A tryptophan, set beside a tyrosine in a helix, is the most distinctive residue of this site on a peptidase C39 domain-containing protein from an Acidobacteriota bacterium. The binder is a nanobody, and both chains are numbered sequentially as shown, not by an antibody scheme.

Target sequence, possibly one domain of the protein: MHLLGTILVACTLSSVLSAQGTGTTSPGEVPGGDASDNGVWLDVPFFPQRENGCGASSLAMVIQYWKSPPAGDPDVIFSSLYSEEQQGIPASRLTEYLEANGFHAFTFRGDLSEAKKHLLKGRPLIVSLKRSTLHYVVVVGFDEQEKVVLLNDPAVKKLSKMDEREFLKSWKPTDHWTLLAVPDGTLQ

Starting nanobody: QVQLVESGGGLVQAGGSLRLSCAASGLTFSDYTMGWFRQAPGKEREFVAAITWDGSTKYADSVKGRFTISRDNSKNTQYLQMNSLKPEDTAVYYCAAALGRALGTSRAYAYWGQGTQVTVSS

Predicted starting complex, target first:
């Protein structure tokens, strides 16, 4: 049975009835910061999500990694893409938005080794993870010594570290869903 | 054809100052992050400084407070002001350009200059 028509990611904030503490919480500095074969940390801007807004925040972060504002305004993206009827943002709208705004967008089944090659080339990735719910995050780096993937998680914080094993476990239920966006002309 | 041309290298006394320039042609300069990398004899190439199109900067820890990167988009040129130079700063300095905010990741830089020698004598 094929479930290929529509992929809907509804991004709920995981909390225990407490208001999601806002405020960007910076983790401790990632060792190295600069790129090497042992790791990389891309300077991807951070935008916390509103309820059901992880797709819009993830797009905004990637777009503003490549282009200056006003490109990639997270509120404009949310208003443009959010479907009240579907209570979320369909995955196809992410790629359509990027293509309409000067990017080539590629969706594929990711592989951690290939993801690291993209990161070393300065290419952040949007991935869909499943922990309690389906959730979009931006992969912004990795550290081979600590065996972590570095994420901008719009529901949590900038530069969240995730153990590679935990990352793979969370990525597998989405069939390693991955979106690569690059500006037009980058792939000449 | 993209070209990045460094200038301003040379021999300088420890404690002195030098200003490197990198003129770019064949690209839309305002779309690029510009960087400086250096390679000393017998060492791996290392990141020095980078500046995005909107002026955000990053420096290697070894040069913070002594080096200043800047850019003039109207002249398609970036600069590296190097103050309080030390013999350890002796290296070939390379200008580089990348799309995006890749800052310190050398593999993200698509275009490279030929390099300019900086030698700091004691």
């Amino acid at each position: 049975m094929h479930l290929l028509g529509t992929i809907l990611v509804a991004c709920t904030l995981s909390s225990v009835l407490s208001a999601q503490g806002t405020g960007t919480t910076s983790p401790g500095e990632v060792p190295g910061g600069d790129a090497s074969d042992n790791g990389v940390w891309l300077d991807v801007p951070f935008f916390p999500q509103r309820e059901n807004g992880c797709g819009a925040s993830s797009l905004a972060m990637v777009i503003q990694y490549w282009k200056s504002p006003p490109a990639g305004d997270p509120d404009v993206i949310f208003s443009s893409l959010y479907s009240e009827e579907q209570q979320g943002i369909p995955a196809s709208r992410l790629t359509e938005y990027l293509e309409a705004n000067g990017f080539h967008a590629f969706t594929f089944r990711g592989d951690l080794s290939e993801a690291k090659k993209h990161l070393l080339k300065g290419r952040p990735l949007i991935v869909s993870l499943k922990r309690s719910t389906l959730h979009y995050v931006v992969v912004v780096g990795f550290d081979e010594q600590e065996k972590v993937v570095l994420l901008n998680d719009p529901a949590v914080k900038k530069l969240s570290k995730m153990d590679e094993r935990e990352f793979l476990k969370s990525w597998k239920p989405t069939d390693h869903w991955t979106l690569l966006a690059v500006p037009d002309g980058t792939l000449q | 054809q993209v070209q990045l041309v460094e200038s301003g290298g040379g021999l300088v006394q420890a404690g002195g100052s030098l200003r490197l320039s990198c003129a770019a042609s064949g690209l839309t300069f305002s779309d690029y992050t510009m960087g400086w990398f250096r390679q000393a004899p017998g060492k791996e190439r290392e990141f020095v400084a980078a500046i995005t199109w909107d002026g955000s900067t990053k420096y290697a820890d070894s040069v913070k407070g002594r080096f200043t990167i800047s850019r003039d988009n109207s002249k398609n040129t970036q600069y590296l002001q190097m103050n309080s130079l030390k013999p350890e700063d002796t290296a070939v300095y390379y200008c580089a350009a990348a799309l995006g905010r890749a800052l310190g990741t050398s593999r993200a830089y698509a275009y490279w200059g030929q390099g300019t020698q900086v030698t700091v004598s004691s």

At the start, the target's Trp66 touches nanobody Trp53 in CDR2 and Leu99 in CDR3. Other CDR3 residues reach the target's Asp37, Asp43, Tyr65 and Leu120. Every structure here, and every gain, loss or tie, is a computed estimate and not a measurement.

## Trial 1: Position 101

Swapping Arg101 to Ser in CDR3 makes predicted binding far weaker. The arginine forms a salt bridge with target Asp43, lies against Pro45 and Tyr65, and hydrogen-bonds to Tyr65 backbone to backbone. The variant has no reliable placement, probably because serine lacks both the reach and the charge.

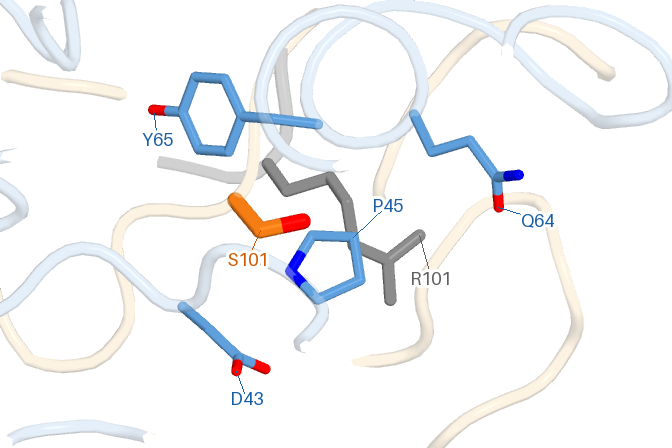
Arg101 to Ser near target Asp43, Pro45 and Tyr65, with the old side chain gray, the new one orange and target residues blue. Only one of the repeated predictions is pictured each time, with dashes for its possible hydrogen bonds; the discussion ignores those that don't recur across predictions.

## Trial 2: Positions 104, 105 and 107

With Gly104 to His, Thr105 to Ser and Arg107 to Glu, the design ranks far worse and its position becomes uncertain. Originally, these CDR3 residues respectively graze target Asp34 and Ala35, rest on Ala35, and pair with Asp37. Glutamate could repel Asp37, or histidine could crowd the loop, but neither effect is isolated.

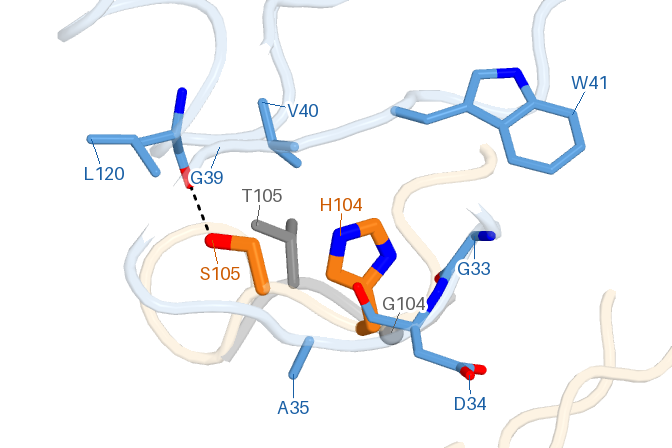
Gly104 to His and Thr105 to Ser near target Gly33, Asp34 and Ala35.

## Trial 3: Positions 104 and 108

Gly104 to Leu with Ala108 to Gly is predicted to be very damaging. Both original residues make only light contact, Ala108 with target Leu120, Lys121 and Gly122, and the variant finds no convincing fit. Position 104 may need glycine's small size or backbone freedom, although the second swap could also contribute.

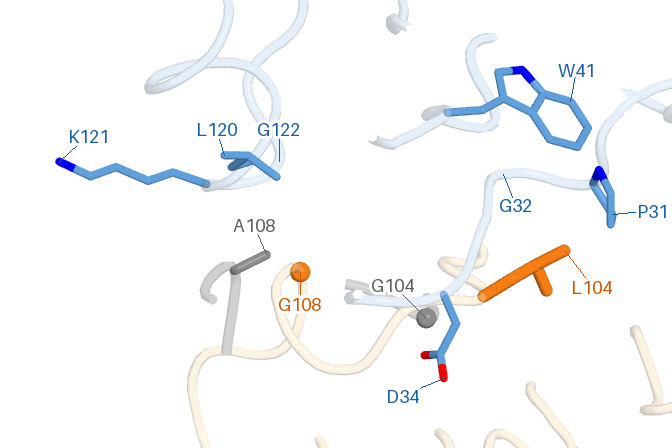
Gly104 to Leu and Ala108 to Gly near target Asp34, Leu120 and Lys121.

## Trial 4: Positions 101, 105 and 107

Predicted affinity decreases sharply with Arg101 to Gln, Thr105 to Asn and Arg107 to Asn, and no dependable complex emerges. Neutral amides can hydrogen-bond but cannot reproduce the salt bridges to target Asp43 and Asp37. Losing Arg101 may be explanation enough, given trial 1.

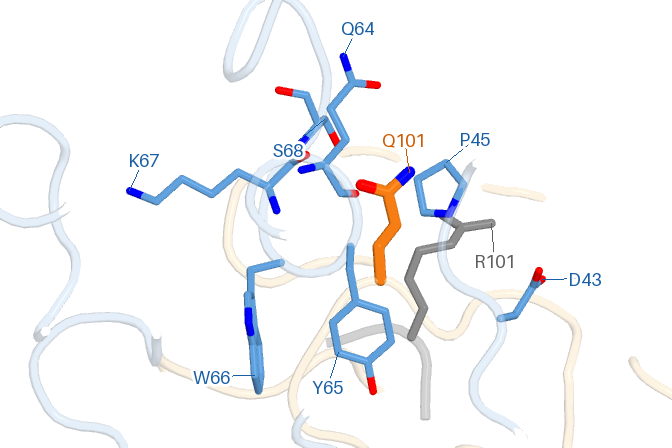
Arg101 to Gln near target Asp43, Pro45 and Tyr65.

## Trial 5: Positions 58, 100 and 105

The combination of Lys58 to Gly, Gly100 to Lys and Thr105 to Ile ranks far worse, leaving the binding mode unresolved. In the running best, CDR2's Lys58 brushes target Gly33, while Gly100 skims Tyr65 and Trp66. Adding bulk there or beside target Ala35 might disturb CDR3, but these light contacts identify no single cause.

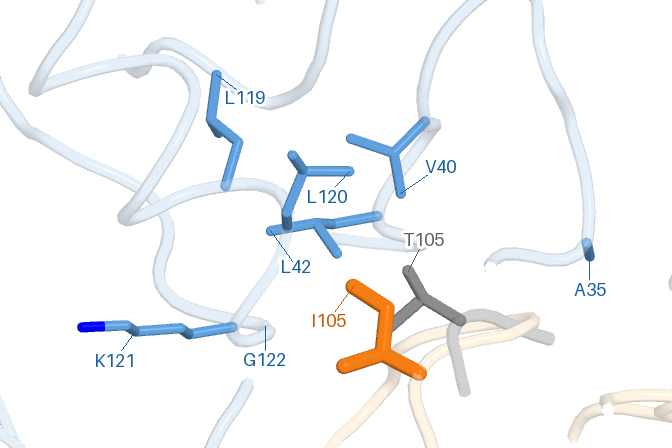
Thr105 to Ile near target Ala35, Val40 and Leu120.

## Trial 6: Position 53

Trp53 to His leaves predicted binding much weaker. The broad indole of this CDR2 residue covers target Trp66, Lys67 and Ser68, whereas the variant cannot be placed with confidence. Histidine is also aromatic, but its smaller, more polar ring probably buries too little of this surface.

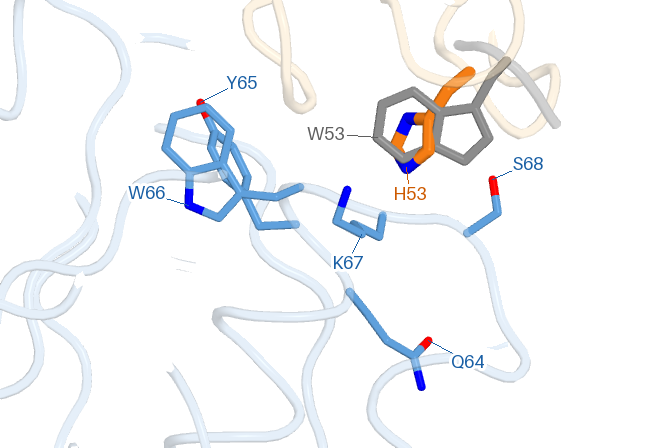
Trp53 to His near target Trp66, Lys67 and Ser68.

## Trial 7: Positions 99, 101 and 106

Together, Leu99 to Lys, Arg101 to Thr and Ser106 to Gly are predicted to be highly damaging, and the nanobody has no well-defined position. A charged residue replaces the leucine against target Trp66, and the partner of target Asp43 is again removed. Ser106 has no lasting contact to lose. The three effects cannot be separated.

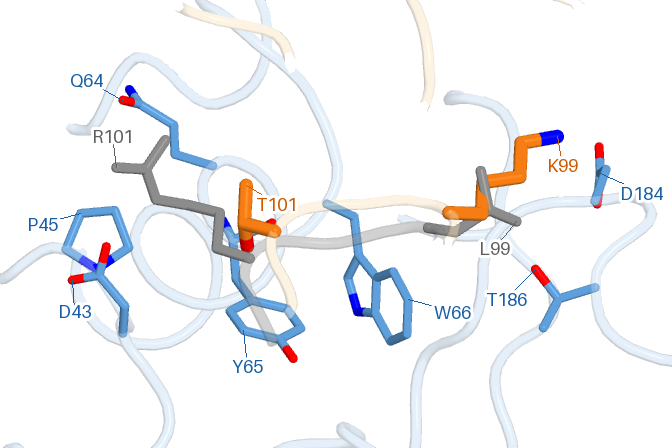
Arg101 to Thr and Leu99 to Lys, laid onto the earlier design's pose, near target Asp43, Tyr65 and Trp66.

## Trial 8: Position 102

Ala102 to Leu, in CDR3, greatly decreases predicted affinity. Alanine makes only glancing contact with target Tyr65, yet the leucine variant yields no trustworthy arrangement. A light contact need not mean spare room, and the branched side chain may displace the loop next to Arg101.

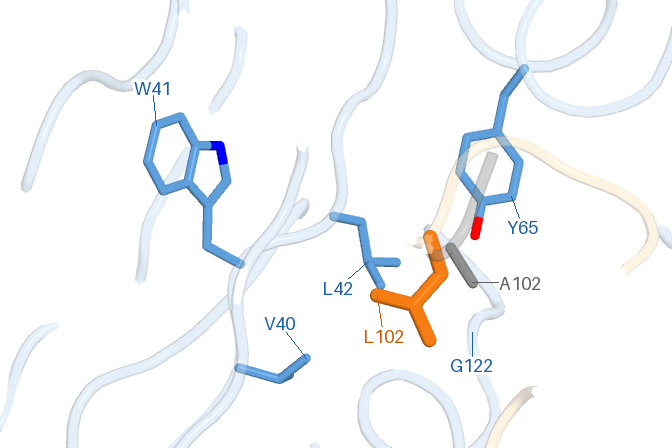
Ala102 to Leu near target Val40, Leu42 and Tyr65.

## Trial 9: Position 107

Arg107 to Leu makes predicted binding stronger. The salt bridge to target Asp37 disappears, while leucine keeps the contact with Leu120 and adds Lys121. Nanobody Lys58 also gains a hydrogen bond to the backbone of target Gly28. A nonpolar side chain plausibly suits this helical patch, and solvent-exposed salt bridges often contribute little. This variant becomes the running best.

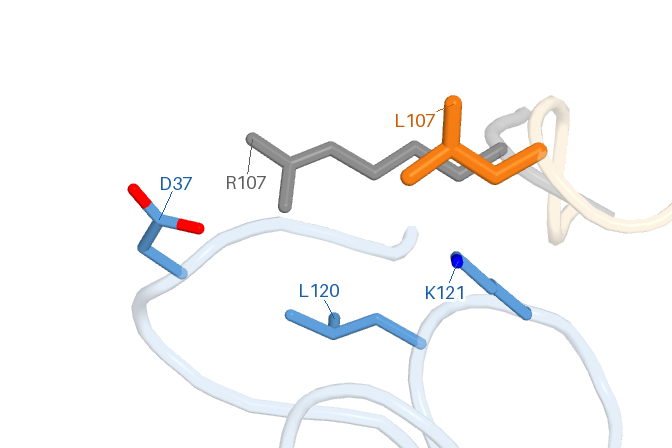
Arg107 to Leu near target Asp37, Leu120 and Lys121.

## Trial 10: Positions 59, 99 and 110

Adding Tyr59 to His, Leu99 to Met and Ala110 to Ser gives a design that ranks better, and all three are carried forward. The nanobody shifts on the target. Where Tyr59 had no stable contact, His59 lies against target Glu29 and hydrogen-bonds to it. Nanobody Thr57 gains a bond to Glu29 and backbone bonds with Gly28 and Val30, while Lys58 loses its bond to Gly28.

Flexible Met99 retains leucine's contacts with target Trp66 and Pro183 and also reaches Thr186. Position 110 stays out of contact. The CDR2 network is a plausible source of the gain, though no swap is tested alone.

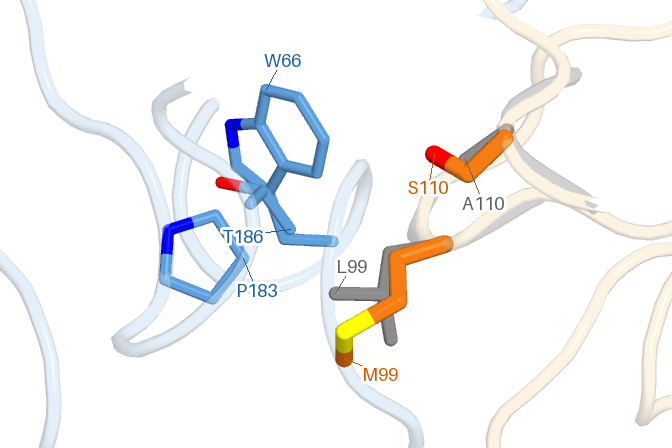
Leu99 to Met and Ala110 to Ser, with target Trp66, Pro183 and Thr186.

## Trial 11: Position 52

With Thr52 to Ser in CDR2, predicted affinity decreases. Neither residue touches the target consistently, so the contacts do not explain the loss. Threonine's extra methyl may help shape the loop beside Trp53.

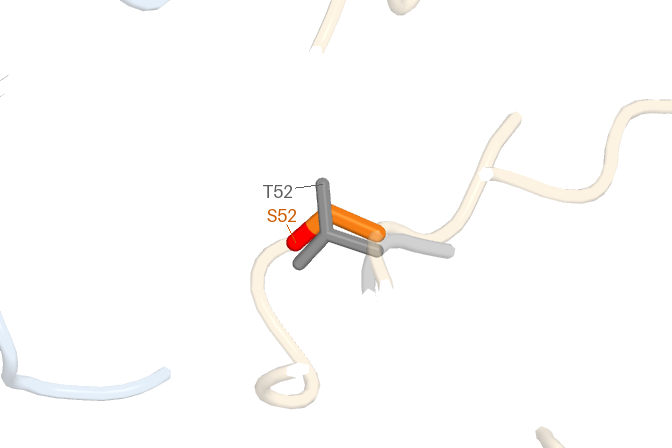
Thr52 to Ser, with no target residue close enough to be drawn.

## Trial 12: Positions 56 and 59

Predicted binding is weaker after Ser56 to Gly and His59 to Tyr. Glycine gives up serine's hydrogen bond to the backbone of target Ser26, and tyrosine keeps none of histidine's contacts with Glu29. Nanobody Thr57 also loses its bond to Glu29, and Thr105 its contact with target Leu120. This supports a role for His59, although the swap at 56 may share responsibility.

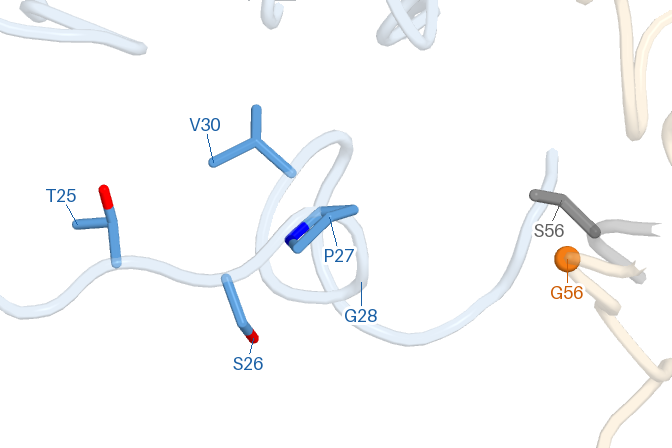
Ser56 to Gly near target Ser26, Pro27 and Gly28.

## Trial 13: Position 101

Arg101 to Tyr ranks far worse than the running best, with no credible docking position. By now the arginine holds target Asp43 through both a salt bridge and a hydrogen bond to its backbone, while still contacting Pro45 and Tyr65. Since large tyrosine fares poorly just as small serine does, arginine's charge and flexible reach seem to matter more than bulk.

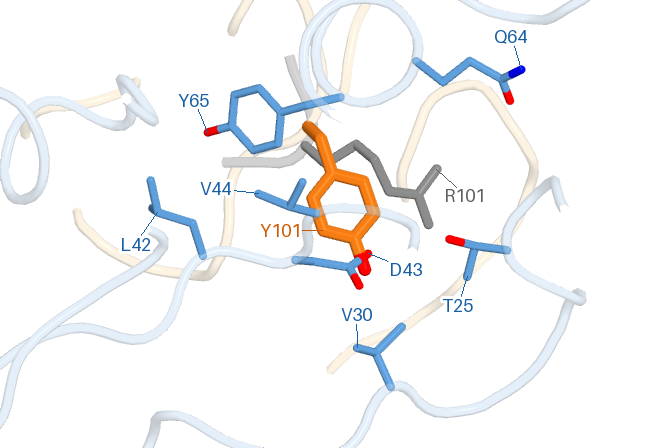
Arg101 to Tyr, laid onto the earlier design's pose, near target Asp43, Gln64 and Tyr65.

## Trial 14: Positions 55 and 106

Gly55 to Glu with Ser106 to Arg is predicted to be advantageous, and the pair joins the running best. Glycine in CDR2 grazes target Pro27 and Gly28, and glutamate only Gly28. Position 106 makes no persistent contact either way, and nanobody Thr105 loses touch with target Leu120. These contacts leave the gain unexplained, though loop shape or longer-range electrostatics could be involved.

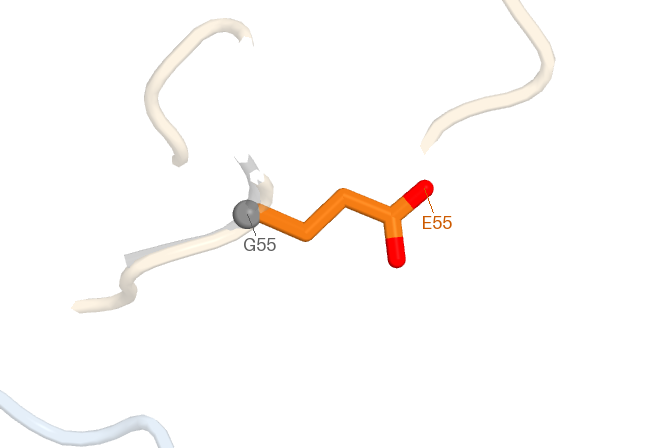
Gly55 to Glu, with no target residue near enough to be drawn.

## Trial 15: Position 103

Leu103 to Phe, in CDR3, is predicted to be tolerated, ranking about the same. Both side chains rest against target Val30, Gly33 and Asp43. Nanobody Lys58 gains contact with target Gly32, Gly33 and Asp34, while Arg101 loses its close packing against Asp43. These changes may cancel, and the running best keeps leucine.

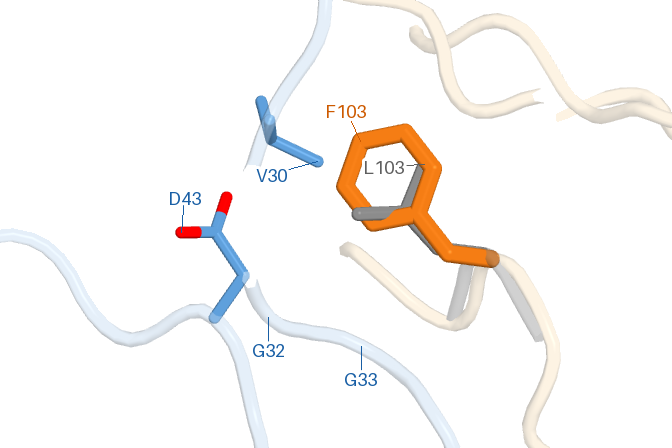
Leu103 to Phe near target Val30, Gly33 and Asp43.

## Trial 16: Positions 53, 56 and 102

Trp53 to Asn, Ser56 to Leu and Ala102 to Leu together make predicted binding far weaker, and the complex cannot be modelled reliably. Asparagine is probably too small to cover target Trp66, Lys67 and Ser68, and Leu102 repeats a swap that ranked far worse alone. Little can therefore be inferred about position 56, where serine now only brushes target Gly28 and Val30.

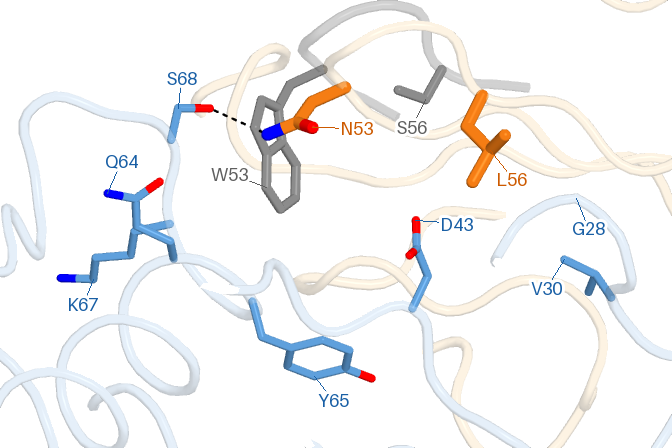
Trp53 to Asn and Ser56 to Leu near target Gly28, Val30, Lys67 and Ser68.

## The resulting design

The overall best comes from trial 14 and carries Gly55 to Glu, Tyr59 to His, Leu99 to Met, Ser106 to Arg, Arg107 to Leu and Ala110 to Ser. It ranks far better than the start, and its interface is predicted with confidence.

Final nanobody: QVQLVESGGGLVQAGGSLRLSCAASGLTFSDYTMGWFRQAPGKEREFVAAITWDESTKHADSVKGRFTISRDNSKNTQYLQMNSLKPEDTAVYYCAAAMGRALGTRLAYSYWGQGTQVTVSS

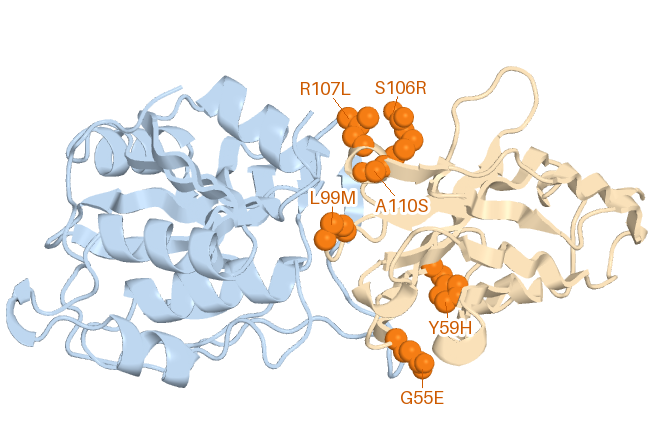
The whole final complex, with the target pale blue, the nanobody pale orange and side chains that differ from the start as orange spheres.

## What the target asks of a binder

The predictions favor a long, positive arginine at nanobody position 101, facing target Asp43 and Tyr65, and a broad tryptophan at 53 over target Trp66, Lys67 and Ser68. They also favor nonpolar side chains nearby: methionine or leucine at 99 against target Trp66 and Pro183, leucine or phenylalanine at 103 against Val30, and leucine at 107 against Leu120 and Lys121.

The target stretch from Gly28 to Ala35 appears to want hydrogen-bonding partners. In the final model, nanobody Thr57 and His59 engage target Glu29, Lys58 bonds to the Val30 and Pro31 backbone and pairs with Asp34, and Gly104 bonds to Gly33 while Thr105 rests on Ala35.

The predictions argue against replacing Arg101, shrinking Trp53, enlarging Ala102 or trimming Thr52 to serine. Bulk at 104 is also suspect, though it is tested only alongside other swaps.